Biochemist: This site on a Clp R domain-containing protein from Nocardiopsaceae mixes greasy side chains with arginines and lysine. How does a 76-residue minibinder accommodate both?

The target is: MFERFNSDARQAVINASGESERAAHGVVDDVHLLLGLLTEAAGPAAKVLHDHGASLDDLRTRVHGLSVPAAAPPRRGVLRLPRRSDHRPFTRAAKRSLEGALRAAARRRDRSIGGCHVLVALLDTEDGGARRVLADAGVDVQALRTAAEGRLGTAR

The starting binder, our current lead, is: PSEKDKRDAEEYLEYAAKYAHGSVRYNAKKGLVIFRGNAEFKALFAQLYKDYQAGKMSFKEFNENLMILVIIFGPN

The two are predicted to dock like this:
Amino acid sequence: MFERFNSDARQAVINASGESERAAHGVVDDVHLLLGLLTEAAGPAAKVLHDHGASLDDLRTRVHGLSVPAAAPPRRGVLRLPRRSDHRPFTRAAKRSLEGALRAAARRRDRSIGGCHVLVALLDTEDGGARRVLADAGVDVQALRTAAEGRLGTAR
Amino acid sequence: PSEKDKRDAEEYLEYAAKYAHGSVRYNAKKGLVIFRGNAEFKALFAQLYKDYQAGKMSFKEFNENLMILVIIFGPN
Repeated sequence: MFERFNSDARQAVINASGESERAAHGVVDDVHLLLGLLTEAAGPAAKVLHDHGASLDDLRTRVHGLSVPAAAPPRRGVLRLPRRSDHRPFTRAAKRSLEGALRAAARRRDRSIGGCHVLVALLDTEDGGARRVLADAGVDVQALRTAAEGRLGTAR
Repeated sequence: PSEKDKRDAEEYLEYAAKYAHGSVRYNAKKGLVIFRGNAEFKALFAQLYKDYQAGKMSFKEFNENLMILVIIFGPN
């Protein structure tokens, strides 16, 4: 079984760092991963989100209003990603969401880990903020999760 | 792949190896890196690298997948 994050999922992670920077936040949290999915408007996860009333502009405004931990200044000698990308630390919730996507694809024996795996995992992350941000935006989170789950492993 | 792509891949491999040393013990006599709680990272990395060497994925795809694995299993 060949398991890898596909372009949709990879781009969502890359975009999440930019969304955290846009919000002047010091960490990449699960809510930034949610915005990262929406930044790829043609991607399957973005389509499911839009179909359920989630828009990038609205969610950005809501995420910008959140209190997230500011990153502590880097200590000398702290390990970080290669210098070609300045990165913010990923929160426990963000890491658990990505891990959850990986494990869901493994359980399903899917060929790849896509944006919809990430979306379902975001909705299932207990200590994350993604569910609340979506609920506050008027999104039916249960309907969204069912739709996203229905797209796992499809040719779409 | 470009010379920049090759250097980037080497930096990620070096980072992954450095992470392994920070979280695990190296047994030089058996040529074995012992991961405390990171055996899954080693297995996933080995599969990614194998597929990259076999030409089943591009360097860009390999690099970005490695980045995500480091986020999941890394210290912060």

Structural biologist: Chiefly through its fourth helix. All the structures and binding changes here are computed predictions, not observations.

Biochemist: Take E to R at position 64. The glutamate packs against target R10 and I14, forming a salt bridge with R10. Enhancing, neutral or detrimental?

Structural biologist: Detrimental, the model predicts. Arginine keeps the packing but loses the bridge, and probably repels R10.

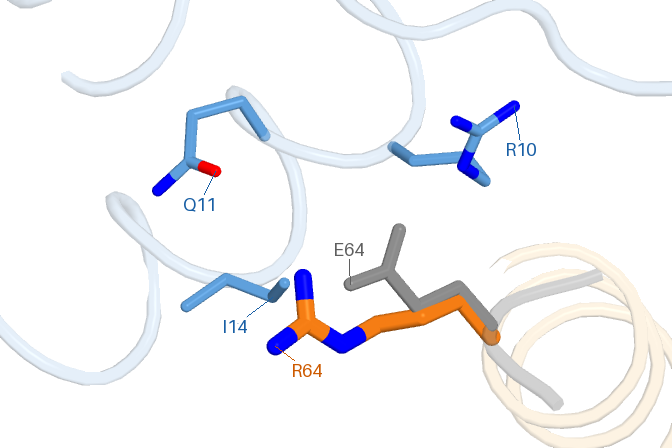
E to R at 64 near target R10, Q11 and I14, with the old side chain gray, the new orange and target residues blue. Only one of the repeated predictions is pictured each time, with dashes for its possible hydrogen bonds; the discussion ignores those that don't recur across predictions.

Biochemist: I72 rests against target L98 and E99. Does I to E at position 72 bind more tightly?

Structural biologist: No, far less tightly by prediction, with no reliable placement. A carboxylate likely suits neither greasy L98 nor acidic E99.

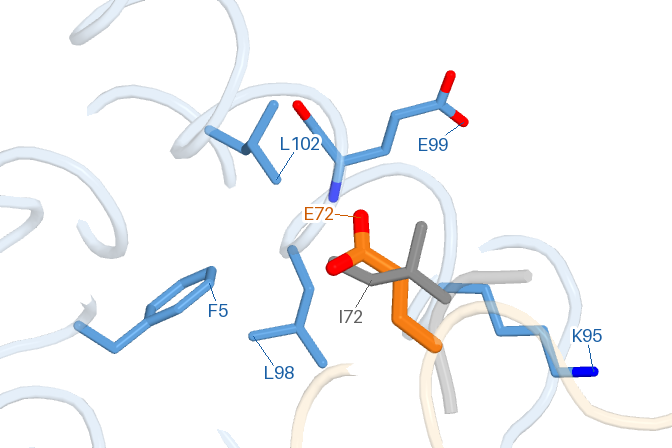
I to E at 72, overlaid near target F5, L98 and E99.

Biochemist: In helix 1, Y12 touches target P82, and Y15 touches target L79 and L81. Do Y to D at position 12 and Y to Q at position 15 together damage the interface?

Structural biologist: No, predicted binding roughly holds. The binder shifts and neither replacement keeps a steady contact, so those ring contacts seem dispensable. The lead stands.

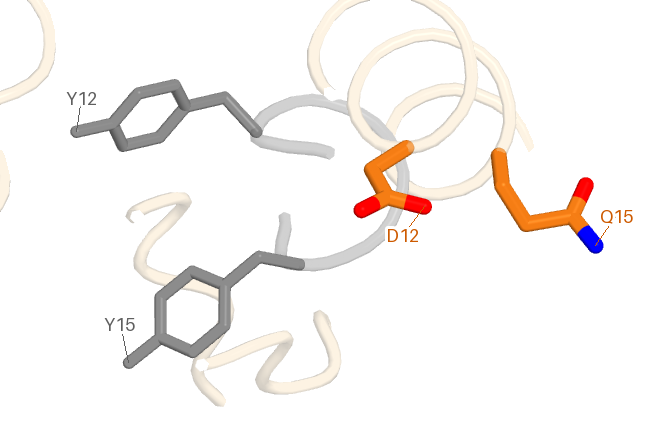
Y to D at 12 and Y to Q at 15, with no target residue close enough to draw.

Biochemist: N65 packs against target R4 and F5 and hydrogen-bonds to the F5 backbone. Up, down or flat after N to K at position 65?

Structural biologist: Sharply down in the model, which finds no convincing arrangement. Lysine probably cannot reproduce the short amide's bond, and brings positive charge toward R4.

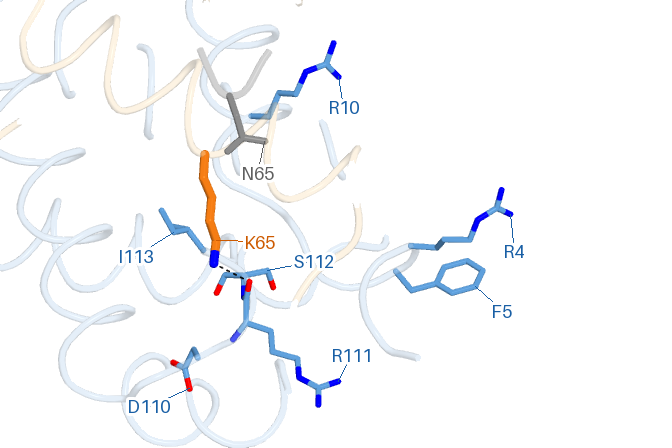
N to K at 65 near target R4, F5 and R10.

Biochemist: The terminal N76 grazes target P89, F90 and K95. Describe the effect of N to Q at position 76.

Structural biologist: Predicted affinity holds about steady. Glutamine touches target R92 and bonds to its backbone, to no evident advantage, so N76 stays.

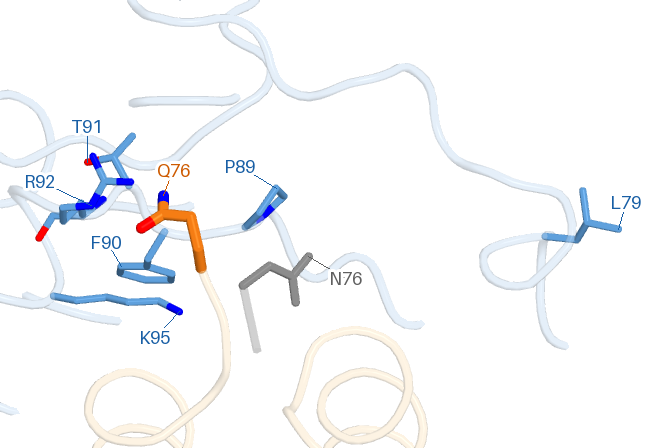
N to Q at 76 near target P89, F90, R92 and K95.

Biochemist: I68 lies against target F5, R10 and V13. Explain what I to D at position 68 does.

Structural biologist: It severely impairs predicted binding, and the docking becomes uncertain. Even with R10 nearby, burying a charge against F5 and V13 is probably too costly.

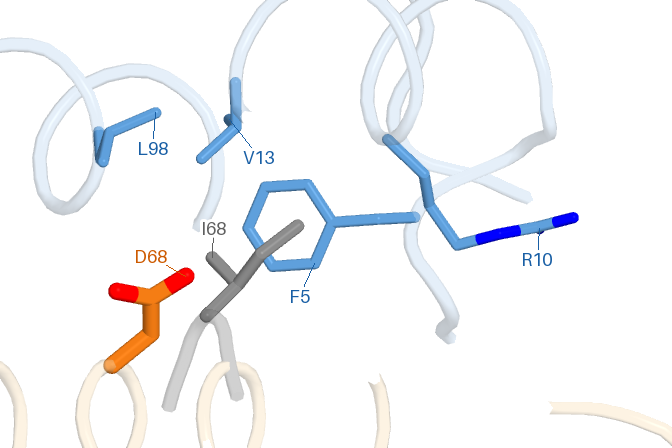
I to D at 68, overlaid near target F5, R10 and V13.

Biochemist: Now Y to M at position 12 with E to Y at position 64, residues that meet target P82 and target R10 and I14, respectively. How would you classify that?

Structural biologist: Enhancing, by prediction, and it becomes the current lead. M12 has no steady contact, while Y64 packs against R10 and I14 without the salt bridge. The contacts don't explain the gain, and neither change can claim it alone.

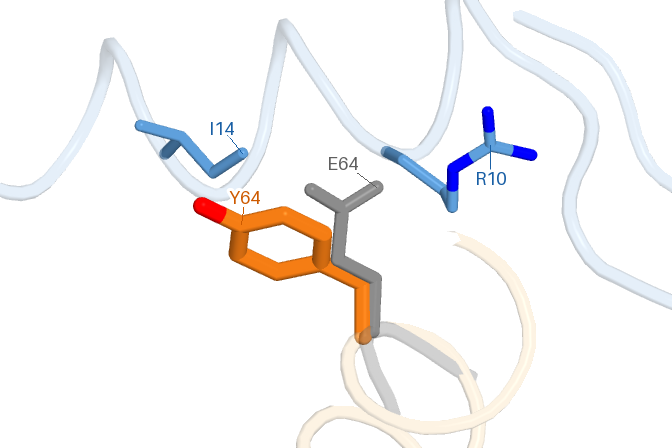
E to Y at 64 beside target R10 and I14.

Biochemist: P75, in the binder's tail, only brushes target K95. Is binding tighter with P to D at position 75?

Structural biologist: Yes, it is predicted to be tighter, and we carry it forward. Aspartate packs against target P74 and R75 and bonds to the R75 backbone; an acid plausibly suits that arginine-rich loop. Binder Y26 also gains target R84 and H87, though binder N76 loses a bond to K95.

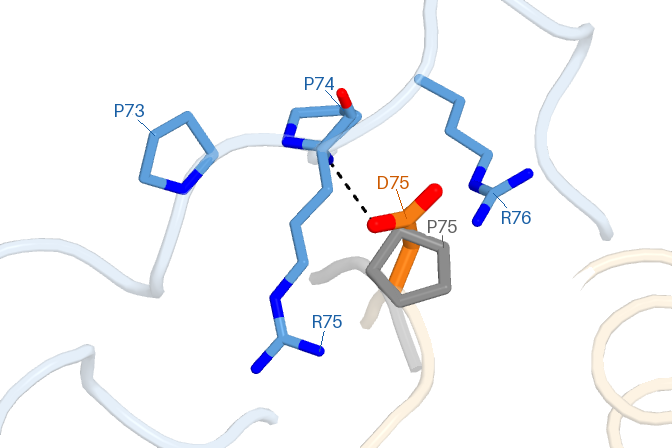
P to D at 75 near target P73, P74, R75 and R76.

Biochemist: E61 forms salt bridges with target R4 and R10, and Y64 covers target R10 and I14. Do E to F at position 61 and Y to V at position 64 hurt?

Structural biologist: Yes, predicted binding suffers badly. The binder shifts, with F61 against target R4, N6 and R10, and V64 keeping the tyrosine's partners. Losing E61's bridges may matter despite new ones elsewhere, but the two changes are confounded.

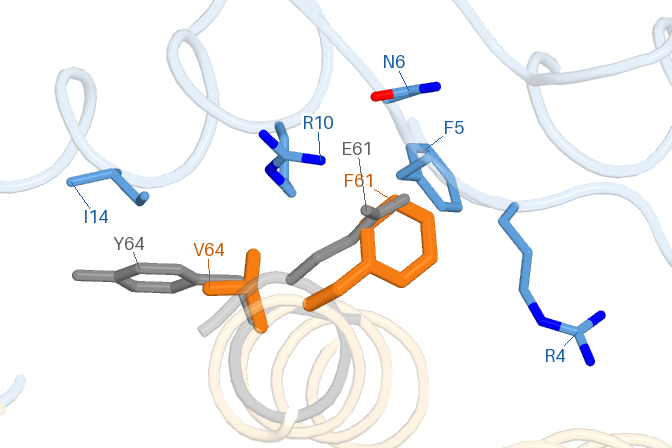
E to F at 61 and Y to V at 64 near target R4, N6, R10 and I14.

Biochemist: L69 scarcely reaches target L102. Which way does binding go with L to A at position 69?

Structural biologist: Down, in the prediction. Alanine makes no steady contact. Leucine may fill space at the interface edge or support its own helix.

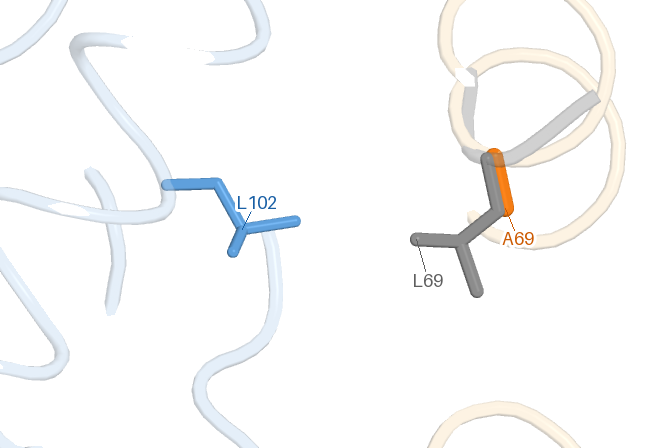
L to A at 69 near target L102.

Biochemist: K29 skims target L81, and L44 skims target F2 and L102. What follows from K to R at position 29 with L to I at position 44?

Structural biologist: Computed affinity is essentially level, so the lead stays. R29 has no lasting contact and I44 still brushes F2, as seems reasonable for conservative changes at the margin.

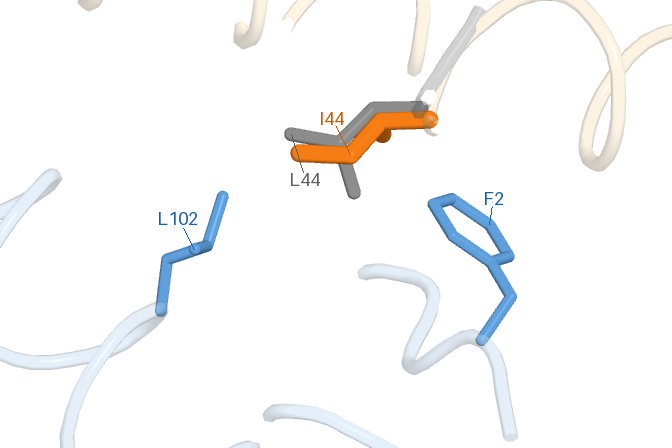
L to I at 44 near target F2 and L102.

Biochemist: L48 packs against target F2, and E61 pairs with target R4 and R10. What do L to S at position 48 and E to Q at position 61 do?

Structural biologist: They greatly impair modelled binding. S48 lets go of F2, Q61 touches R10 without either bridge, and binder N65 loses its packing against target F5. Both variants lacking E61 fare poorly, suggesting its charge matters, though neither isolates it.

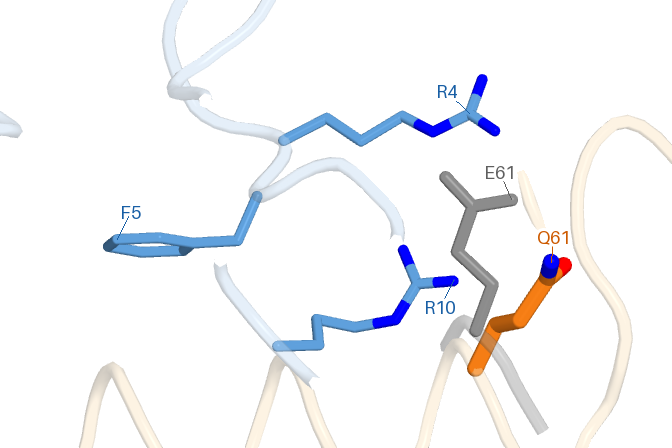
E to Q at 61 near target R4, F5 and R10.

Biochemist: F73 hydrogen-bonds through its backbone to target R75. Is F to Q at position 73 enhancing, neutral or detrimental?

Structural biologist: Strongly detrimental, as computed. The binder moves, Q73 has no steady contact, and binder Y26 loses target R84 and H87. Glutamine offers the same backbone, so the ring may help hold this region in position.

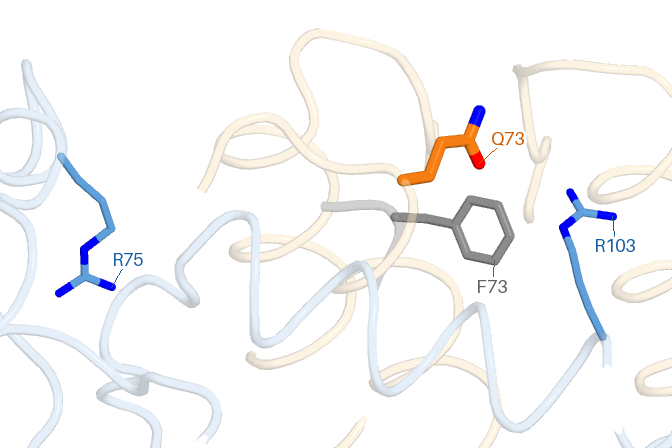
F to Q at 73 near target R75 and R103.

Biochemist: L69 grazes target L102, while I72 packs against target F5, L98 and E99 and makes a backbone bond to target R75. Do L to V at position 69 and I to K at position 72 tighten binding?

Structural biologist: No, it is predicted to be much weaker, with no trustworthy pose. Position 72 seems to tolerate neither charge, though the smaller valine may share the blame.

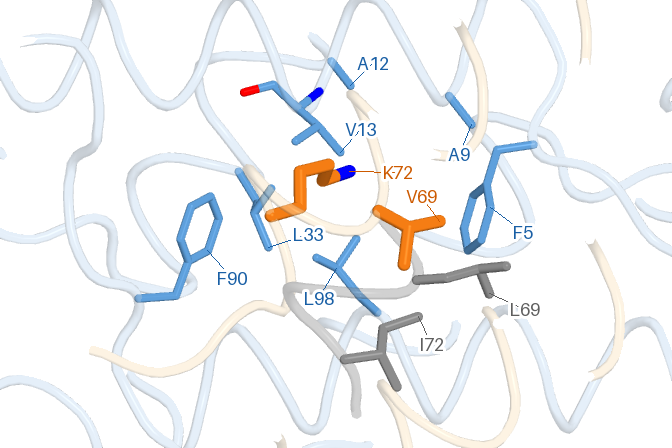
I to K at 72 and L to V at 69, overlaid near target F5, V13, F90 and L98.

Biochemist: Y64 sits against target R10 and I14. Does Y to F at position 64 damage the interface?

Structural biologist: Yes, predicted binding suffers heavily. Phenylalanine keeps both partners and adds target V13, but binder I68 loses R10 and binder I72 loses target F5. A wholly nonpolar group may sit poorly beside R10, although the contacts don't fully explain so large a drop.

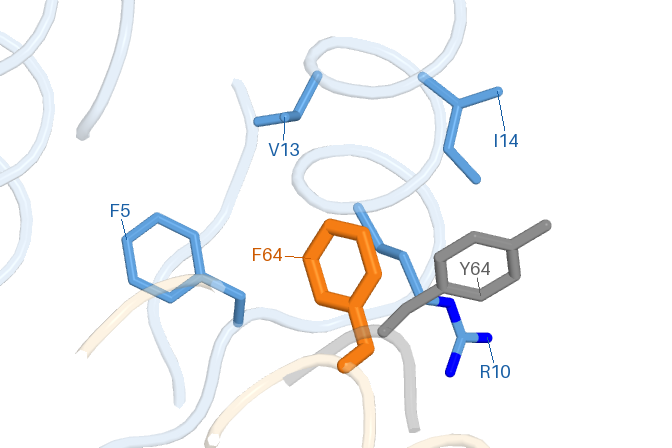
Y to F at 64 near target F5, R10, V13 and I14.

Biochemist: From that same tyrosine against target R10 and I14, is Y to E at position 64 up, down or flat?

Structural biologist: Up, the model says, making this the current lead. Glutamate keeps the packing and restores the R10 salt bridge, the likely reason. That casts doubt on tyrosine's part in the earlier paired gain.

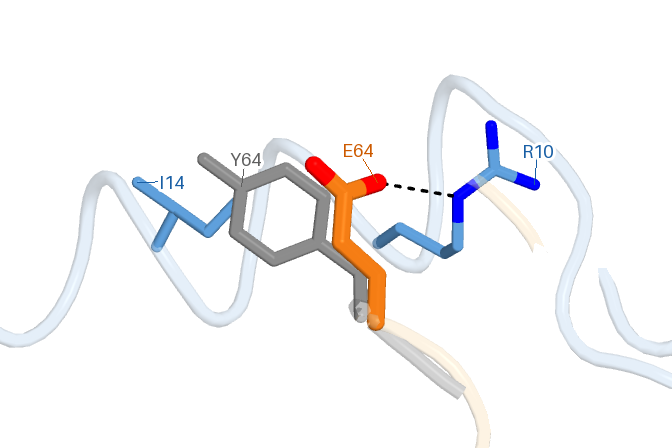
Y to E at 64 beside target R10 and I14.

Biochemist: Which design is best overall?

Structural biologist: That one. It retains Y to M at position 12 and P to D at position 75, and is predicted to bind far better than the start, with a confidently modelled interface.

Its sequence is: PSEKDKRDAEEMLEYAAKYAHGSVRYNAKKGLVIFRGNAEFKALFAQLYKDYQAGKMSFKEFNENLMILVIIFGDN

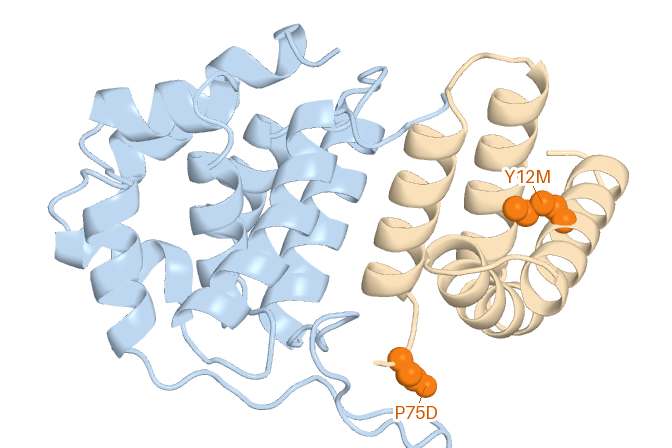
The final complex, with the target pale blue, the binder pale orange and side chains differing from the start as orange spheres.

Biochemist: So what does this target want from a binder?

Structural biologist: The predictions favor a hydrophobic center flanked by acids. Binder I68 and I72 cover target F5, V13 and L98, while the amide of binder N65 bonds to the F5 backbone. Glutamate at 64, and probably at 61, suits target R10, with E61 also reaching R4. Aspartate at 75 engages target R75, with a salt bridge in the final model. Keep bulky nonpolar residues at 69 and 73; positions 12, 15 and 76 look more forgiving. Avoid charge at 68 and 72, lysine at 65, and arginine or phenylalanine at 64.